Student: The target is dihydrofolate reductase from Alphaproteobacteria: MLTLIVARAQNGAIGRGNTIPWSAPEDLAFFQRETLGGALIMGRNTWESLPKRPLPRRLNIVVTSRPLHEEGALVASLTTARDMAEAAGYARVYAIGGAGIYGAFLPQADRLLITEVDLTIADANTFFPPVALETWRKTAQIELRSAAPSCRLCEYLRK

The starting minibinder is: QKKVNFKKFNSDFFGFWWYYDKKNDRYYFFKKSEDLFYEFDFDADDDDEAIEVLTEEEFLRRQ

Co-folded model of the target and the binder:
């Protein structure tokens, strides 16, 4: 099962320049709990942003055409990443960003986990791809954080 | 009296500034908008065990 997991502000913003202009500790804790024991598909910039590389107890797959000079991740292409995770025995596969990864994997995704952050970002330049919500069934909504910025987790399954 | 050396912090993971204490193998996160610190455990299974909220004083005592 391929899941896209993302936090986004209003209008689908996921970043501004090379930064994420919000933080919610509850979303970080959710991300870890959800993805443990799974496989992660990420771009090179996302890999380089990780404080701990690899993320423990998860298969880390980096989509890049350039070699990695660090151990702890498998290198894949856009067309090989999911098959690599499934061949390694992972039933839960997560695309964790950035924008190029979300855009490439959305057409084949089975599930969306979207944290909606109640914040407007004036100068956003990086966005989650448009989702045709009529083709998705919302199956859950959980309040992760009530304090500002509030955020709620929304689960969608492809119809 | 110790002060936080923010020059040791990296940007940007889930919107946090972060600092890795290599000596003790501990990760600290800073939420600038609230002036709050957190210790994050990348090996925790439970949400309640993954994040500990710290005051500045508590953060400094762990340094």
């Amino acid at each position: 099962m391929l899941t896209l997991i993302v936090a986004r502000a209003q209008n689908g913003a996921i970043g501004r320049g090379n930064t994420i202009p919000w933080s919610a500790p509850e979303d970080l804790a959710f991300f870890q709990r959800e993805t443990l024991g799974g496989a992660l598909i990420m771009g090179r910039n996302t890999w380089e942003s990780l404080p701990k590389r690899p993320l423990p107890r998860r298969l880390n797959i980096v989509v890049t055409s350039r070699p990695l000079h660090e151990e702890g991740a498998l290198v894949a292409s856009l067309t090989t990443a999911r098959d690599m995770a499934e061949a390694a025995g992972y039933a839960r596969v997560y695309a964790i960003g950035g924008a190029g990864i979300y855009g490439a994997f959305l057409p084949q995704a089975d599930r969306l986990l979207i944290t909606e952050v109640d914040l407007t970002i004036a100068d956003a330049n990086t966005f989650f791809p448009p989702v045709a919500l009529e083709t998705w069934r919302k199956t859950a909504q959980i309040e992760l954080r009530s304090a500002a910025p509030s955020c709620r987790l929304c689960e969608y399954l492809r119809k | 009296q110790k002060k936080v050396n923010f020059k040791k912090f990296n940007s940007d993971f889930f919107g946090f500034w972060w600092y890795y204490d290599k000596k003790n193998d501990r990760y600290y996160f800073f939420k600038k908008s609230e002036d709050l610190f957190y210790e994050f455990d990348f090996d925790a299974d439970d949400d309640d065990e993954a994040i500990e909220v710290l005051t500045e004083e508590e953060f400094l005592r762990r340094q």

Tutor: All structures and changes in binding discussed here are computed predictions, unconfirmed by experiment.

Student: What does changing binder isoleucine 51 to methionine do?

Tutor: It ranks better and becomes the reference, the design to beat. On strand 5, isoleucine rests against target Pro25, while methionine also reaches target Leu28. That longer hydrophobic reach may explain the gain, although binder Asp47 loses its salt bridge to target Arg33.

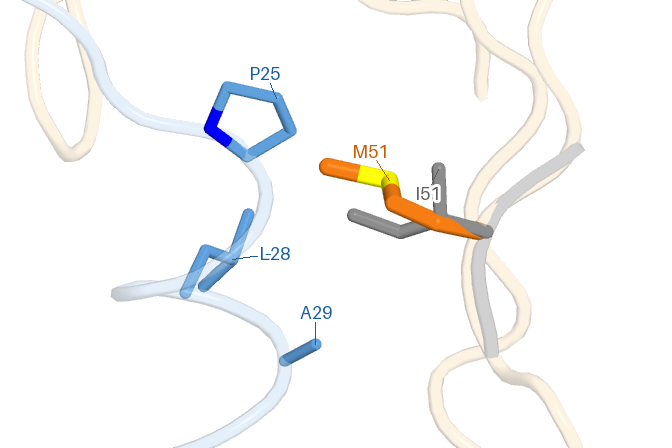
Isoleucine 51 to methionine, with the old side chain gray, the new one orange, and target Pro25, Leu28 and Ala29 blue. The close-ups each come from a single predicted structure, whose polar contacts are dashed; a bond that most other predictions lack is treated as absent in the text.

Student: And glycine 15 to methionine?

Tutor: That ranks far worse. This loop glycine grazes target Ile20, Trp22 and Ser23. The variant has no reliable pose, perhaps because the site lacks room for a side chain.

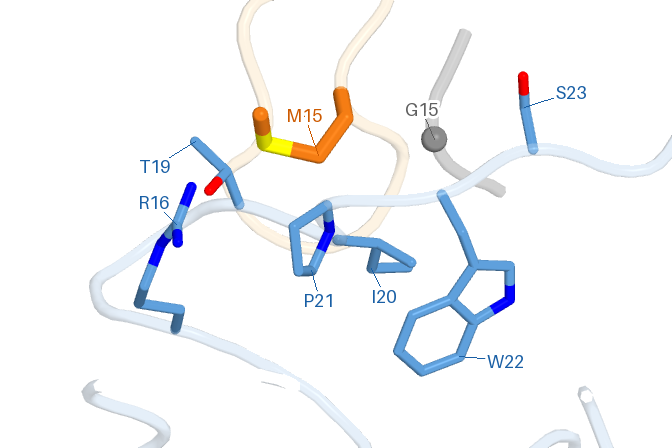
Glycine 15 to methionine, overlaid on the reference pose near target Ile20, Trp22 and Ser23.

Student: What about phenylalanine 29 to leucine with phenylalanine 40 to isoleucine?

Tutor: The pair ranks far lower. On strand 3, Phe29 lies against target Leu28 and Pro51, whereas leucine only brushes Leu28. On strand 4, position 40 keeps target Leu28 but loses Gln32. The smaller side chains probably fill the space poorly, though their effects cannot be separated.

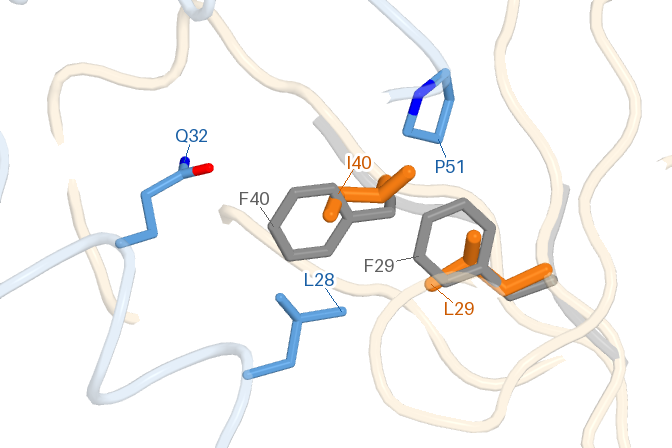
Phenylalanine 40 to isoleucine and phenylalanine 29 to leucine, with target Leu28, Gln32 and Pro51.

Student: Phenylalanine 29 to valine, glutamate 34 to phenylalanine and alanine 44 to aspartate?

Tutor: This step ranks far worse and cannot be placed confidently. It removes the ring at 29 and the loop glutamate that pairs with target Arg145, and adds charge where the binder's backbone bonds to target Arg57. Any of these could contribute.

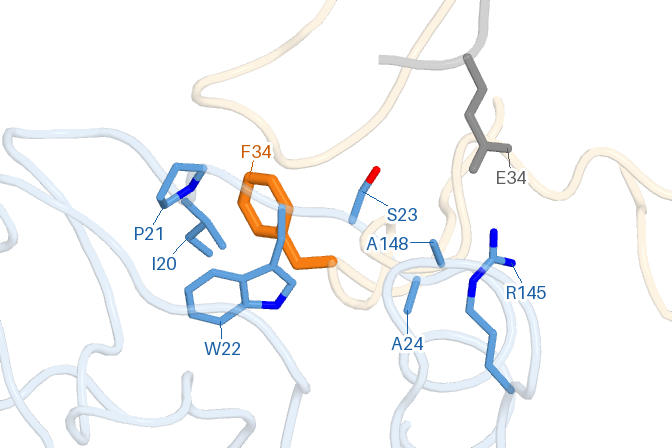
Glutamate 34 to phenylalanine, overlaid on the reference pose near target Ser23 and Arg145.

Student: How do glutamate 34 to arginine, aspartate 43 to glutamate and aspartate 46 to serine fare?

Tutor: These loop substitutions rank far lower, with no dependable pose. In the reference, Glu34 and Asp43 form salt bridges with target Arg145 and Lys52 respectively, while Asp46 skims target Arg33 and Leu36. Arginine facing arginine may repel, but that change is not isolated.

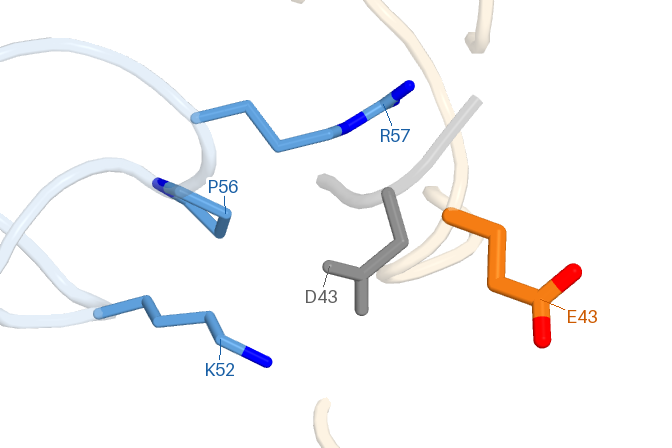
Aspartate 43 to glutamate, overlaid on the reference pose near target Lys52, Pro56 and Arg57.

Student: And serine 33 to aspartate with aspartate 43 to alanine?

Tutor: The design ranks higher, so both join the reference. Loop position 33, previously without steady contact, now brushes target Ser23. Ala43 gives up the salt bridge to target Lys52 but keeps its backbone hydrogen bond to Arg57. New hydrogen bonds, from binder Lys31 to target Ser23 and from binder Phe42's backbone to target Gln32, may outweigh the losses.

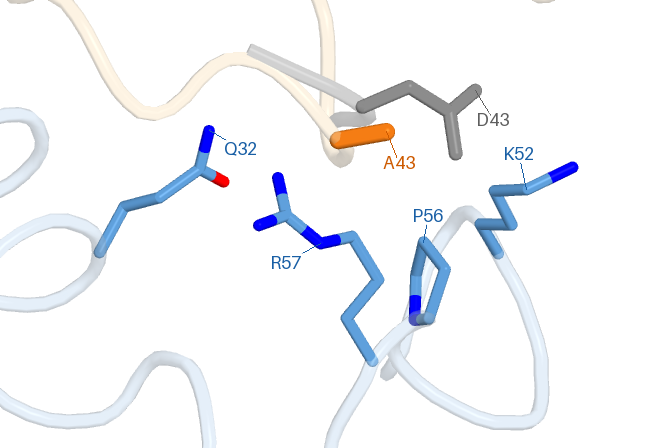
Aspartate 43 to alanine, with target Gln32, Lys52, Pro56 and Arg57.

Student: What happens with phenylalanine 16 to tyrosine?

Tutor: It ranks far worse. This strand 2 ring nestles against target Ser23, Ala24, Pro25 and Leu28. Tyrosine yields no trustworthy pose, suggesting that its hydroxyl is hard to accommodate there.

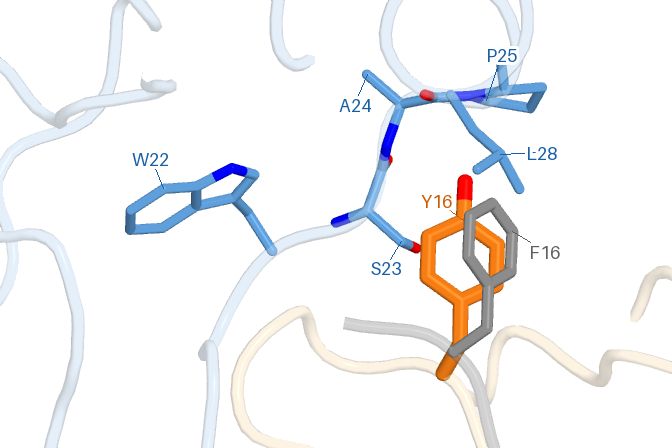
Phenylalanine 16 to tyrosine, overlaid on the reference pose near target Ser23, Ala24, Pro25 and Leu28.

Student: Phenylalanine 9 to leucine, glutamate 34 to aspartate and alanine 43 to glutamate?

Tutor: Together they rank far lower. Loop position 9 has no lasting target contact either way, and Glu43 adds packing against target Pro56. Asp34 loses the salt bridge to target Arg145, plausibly because it is too short, which makes it a suspect.

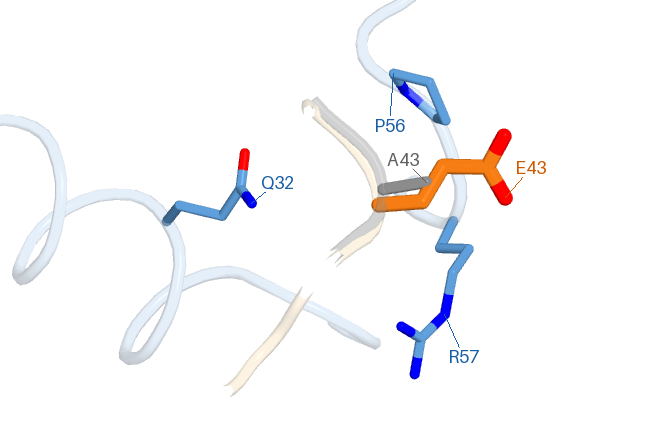
Alanine 43 to glutamate, with target Gln32, Pro56 and Arg57.

Student: What about aspartate 12 to glycine?

Tutor: It ranks about the same, and the reference stands. On strand 1, Asp12 touches target Thr19 and hydrogen-bonds to the backbone of target Ile20, while glycine merely grazes target Ser49. The aspartate's contacts appear dispensable.

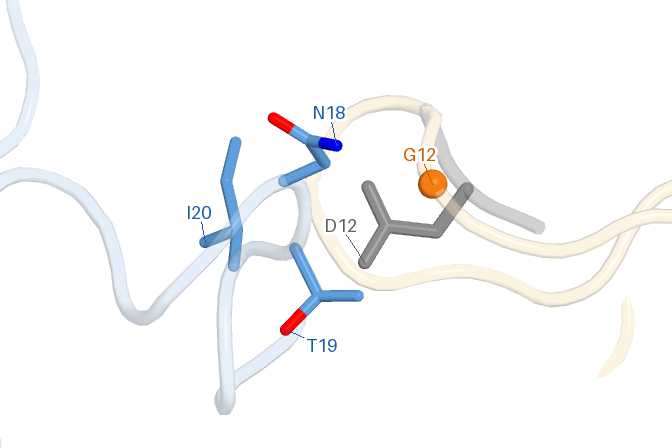
Aspartate 12 to glycine, with target Asn18, Thr19 and Ile20.

Student: And phenylalanine 14 to leucine with phenylalanine 40 to leucine?

Tutor: That step ranks far worse, leaving the pose uncertain. In the reference, loop residue Phe14 meets target Leu28 and Phe31, and binder Phe40 meets target Leu28 and Gln32. Leucine is hydrophobic too, but may not replace a broad, flat ring.

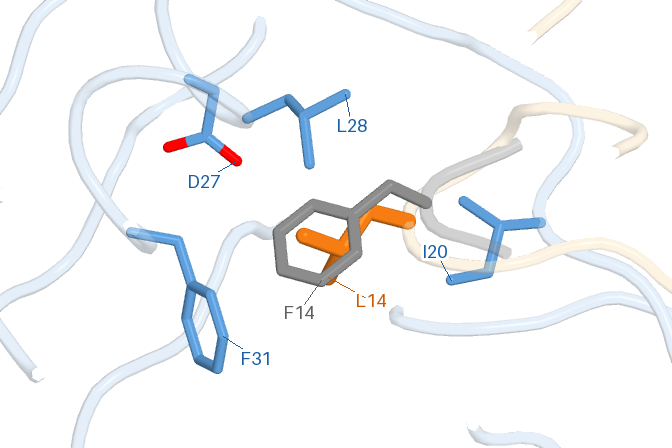
Phenylalanine 14 to leucine, with target Asp27, Leu28 and Phe31.

Student: How does phenylalanine 42 to tyrosine fare?

Tutor: It ranks far lower and has no convincing placement. Phe42 sits in a loop, its ring against target Pro51, Lys52, Leu55 and Pro56. An added hydroxyl might crowd this largely nonpolar patch or be buried without a partner.

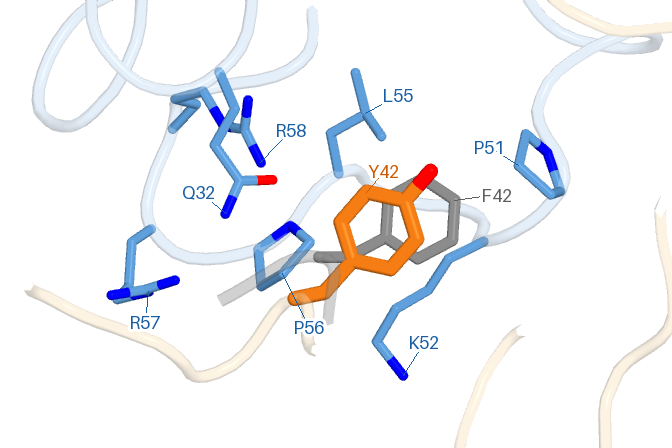
Phenylalanine 42 to tyrosine, with target Pro51, Lys52, Leu55 and Pro56.

Student: Tyrosine 27 to glutamate?

Tutor: The substitution ranks far worse. Tyrosine on strand 3 leans on target Pro51 and Lys52, which glutamate scarcely reaches. Binder Asp25 gains a salt bridge to that lysine, apparently too little to replace the ring's packing.

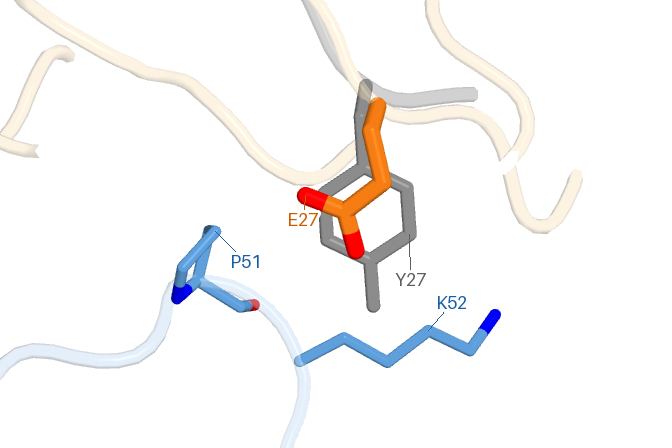
Tyrosine 27 to glutamate, with target Pro51 and Lys52.

Student: What about aspartate 12 to leucine, phenylalanine 13 to tryptophan and alanine 43 to glutamate?

Tutor: This ranks better, and all three enter the reference. On strand 1, Phe13 touches target Leu50 and Pro51; tryptophan also reaches target Leu28, Phe31, Ser49 and Leu55. Binder Leu12 keeps target Thr19 but loses the hydrogen bond to Ile20, and binder Glu43 adds packing against target Pro56 and Arg57. The larger ring plausibly fills the hydrophobic cleft better, though the credit belongs to the combination.

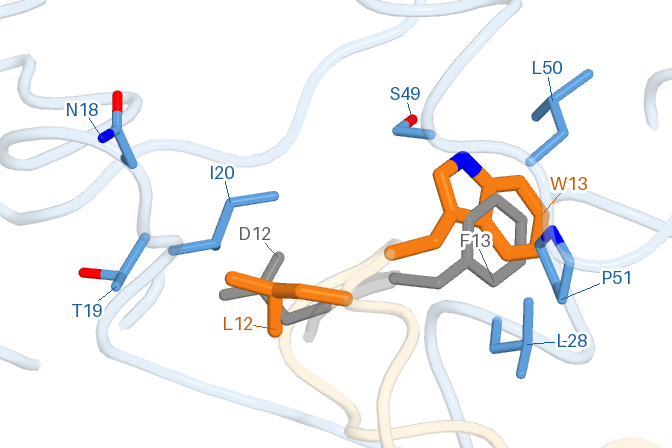
Phenylalanine 13 to tryptophan and aspartate 12 to leucine, with target Thr19, Leu28, Leu50 and Pro51.

Student: Leucine 12 to glutamine, phenylalanine 14 to asparagine and tyrosine 27 to glutamate?

Tutor: They rank far lower, without a reliable pose. Polar side chains replace those resting on target Thr19, on Asp27, Leu28 and Phe31, and on Lys52, respectively. Glu27 has already hurt the binder alone, so the others' share is unclear.

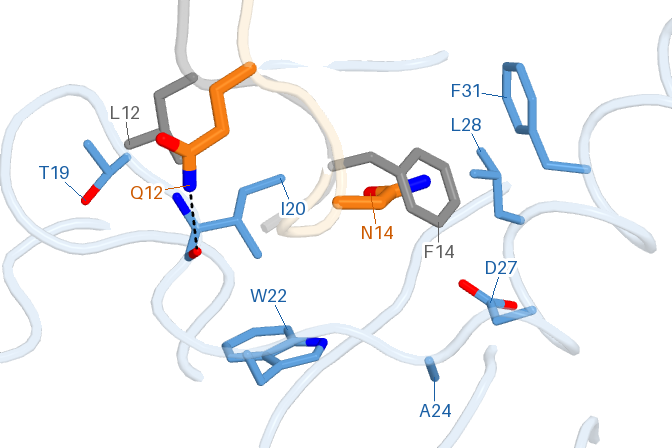
Phenylalanine 14 to asparagine and leucine 12 to glutamine, with target Thr19, Asp27, Leu28 and Phe31.

Student: And phenylalanine 16 to aspartate with aspartate 41 to glutamate?

Tutor: The pair ranks worse. Asp16 trades the ring's broad packing for a hydrogen bond to target Ser23, and binder Trp13 loses target Ser49 and Leu50. Loop position 41 keeps its backbone bond to target Gln32, so the missing ring seems the likelier cause.

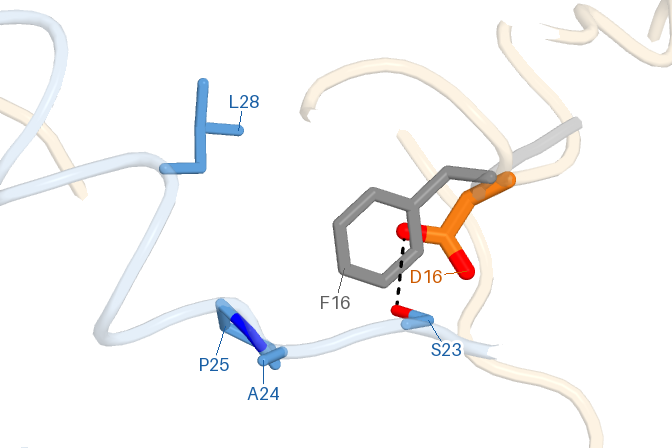
Phenylalanine 16 to aspartate, with target Ser23, Ala24, Pro25 and Leu28.

Student: What does tyrosine 27 to glutamate do alone on this reference?

Tutor: It ranks far lower here too. Tyrosine now packs against just target Lys52, yet the variant cannot be placed with confidence. That lysine may be better served by a ring along its hydrocarbon stem than by an opposite charge.

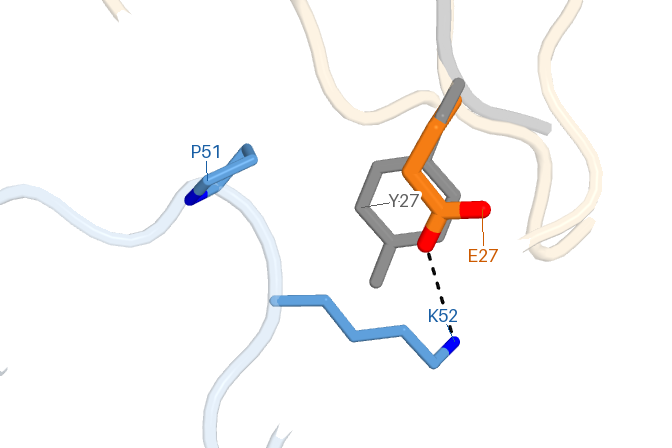
Tyrosine 27 to glutamate, beside target Pro51 and Lys52.

Student: Phenylalanine 14 to leucine, glutamate 34 to arginine and alanine 50 to serine?

Tutor: This step ranks far worse, and its pose is uncertain. It removes the ring against target Asp27, Leu28 and Phe31 and reverses the charge facing target Arg145. Binder Ala50, in a loop, only skims target Gln32, so it probably matters less.

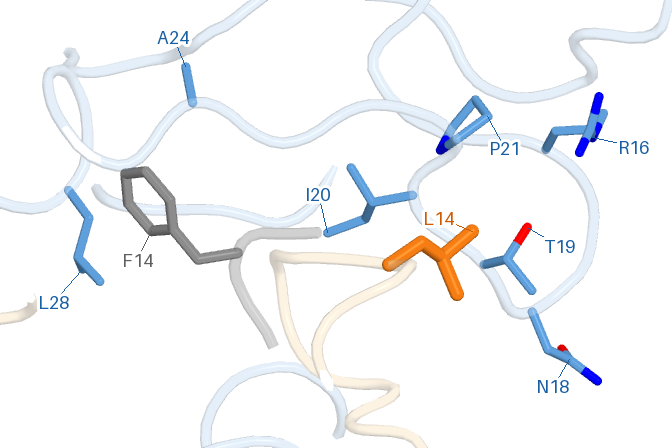
Phenylalanine 14 to leucine, overlaid on the reference pose near target Ile20, Ala24 and Leu28.

Student: Which design ranks highest overall?

Tutor: The one carrying Leu12, Trp13, Asp33, Glu43 and Met51. It ranks far better than the start, and its predicted interface is confident. Its sequence is: QKKVNFKKFNSLWFGFWWYYDKKNDRYYFFKKDEDLFYEFDFEADDDDEAMEVLTEEEFLRRQ

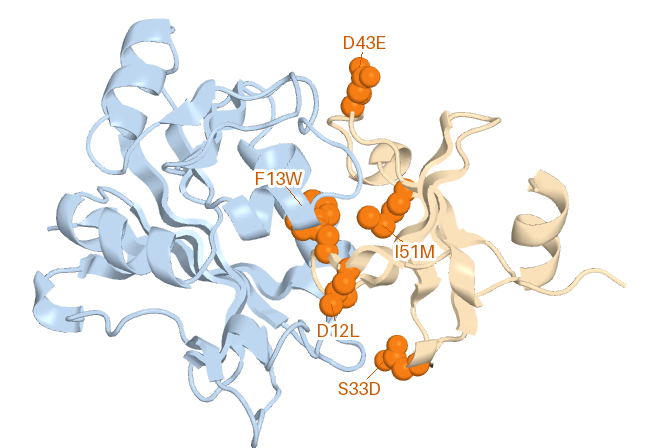
The final complex, with the target pale blue, the binder pale orange and side chains that differ from the start as orange spheres.

Student: So what does this target want from a binder?

Tutor: The predictions favor an aromatic face covering target Pro25, Leu28, Phe31 and the loop from Leu50 to Pro56. On the binder, that means phenylalanine at 16 and 42, tyrosine at 27 and, judging from combined substitutions, tryptophan at 13 and phenylalanine at 14, 29 and 40. Methionine at 51 extends this hydrophobic surface.

Around it, they favor binder Glu34 opposite target Arg145, and backbone hydrogen bonds from binder positions 41 to 44 to target Gln32, Arg57 and Arg58. Binder positions 12 and 43 accept varied side chains. The predictions argue against adding a hydroxyl at 16 or 42, putting bulk at Gly15, exchanging the interface rings for smaller or charged side chains and, less certainly, shortening Glu34 or reversing its charge.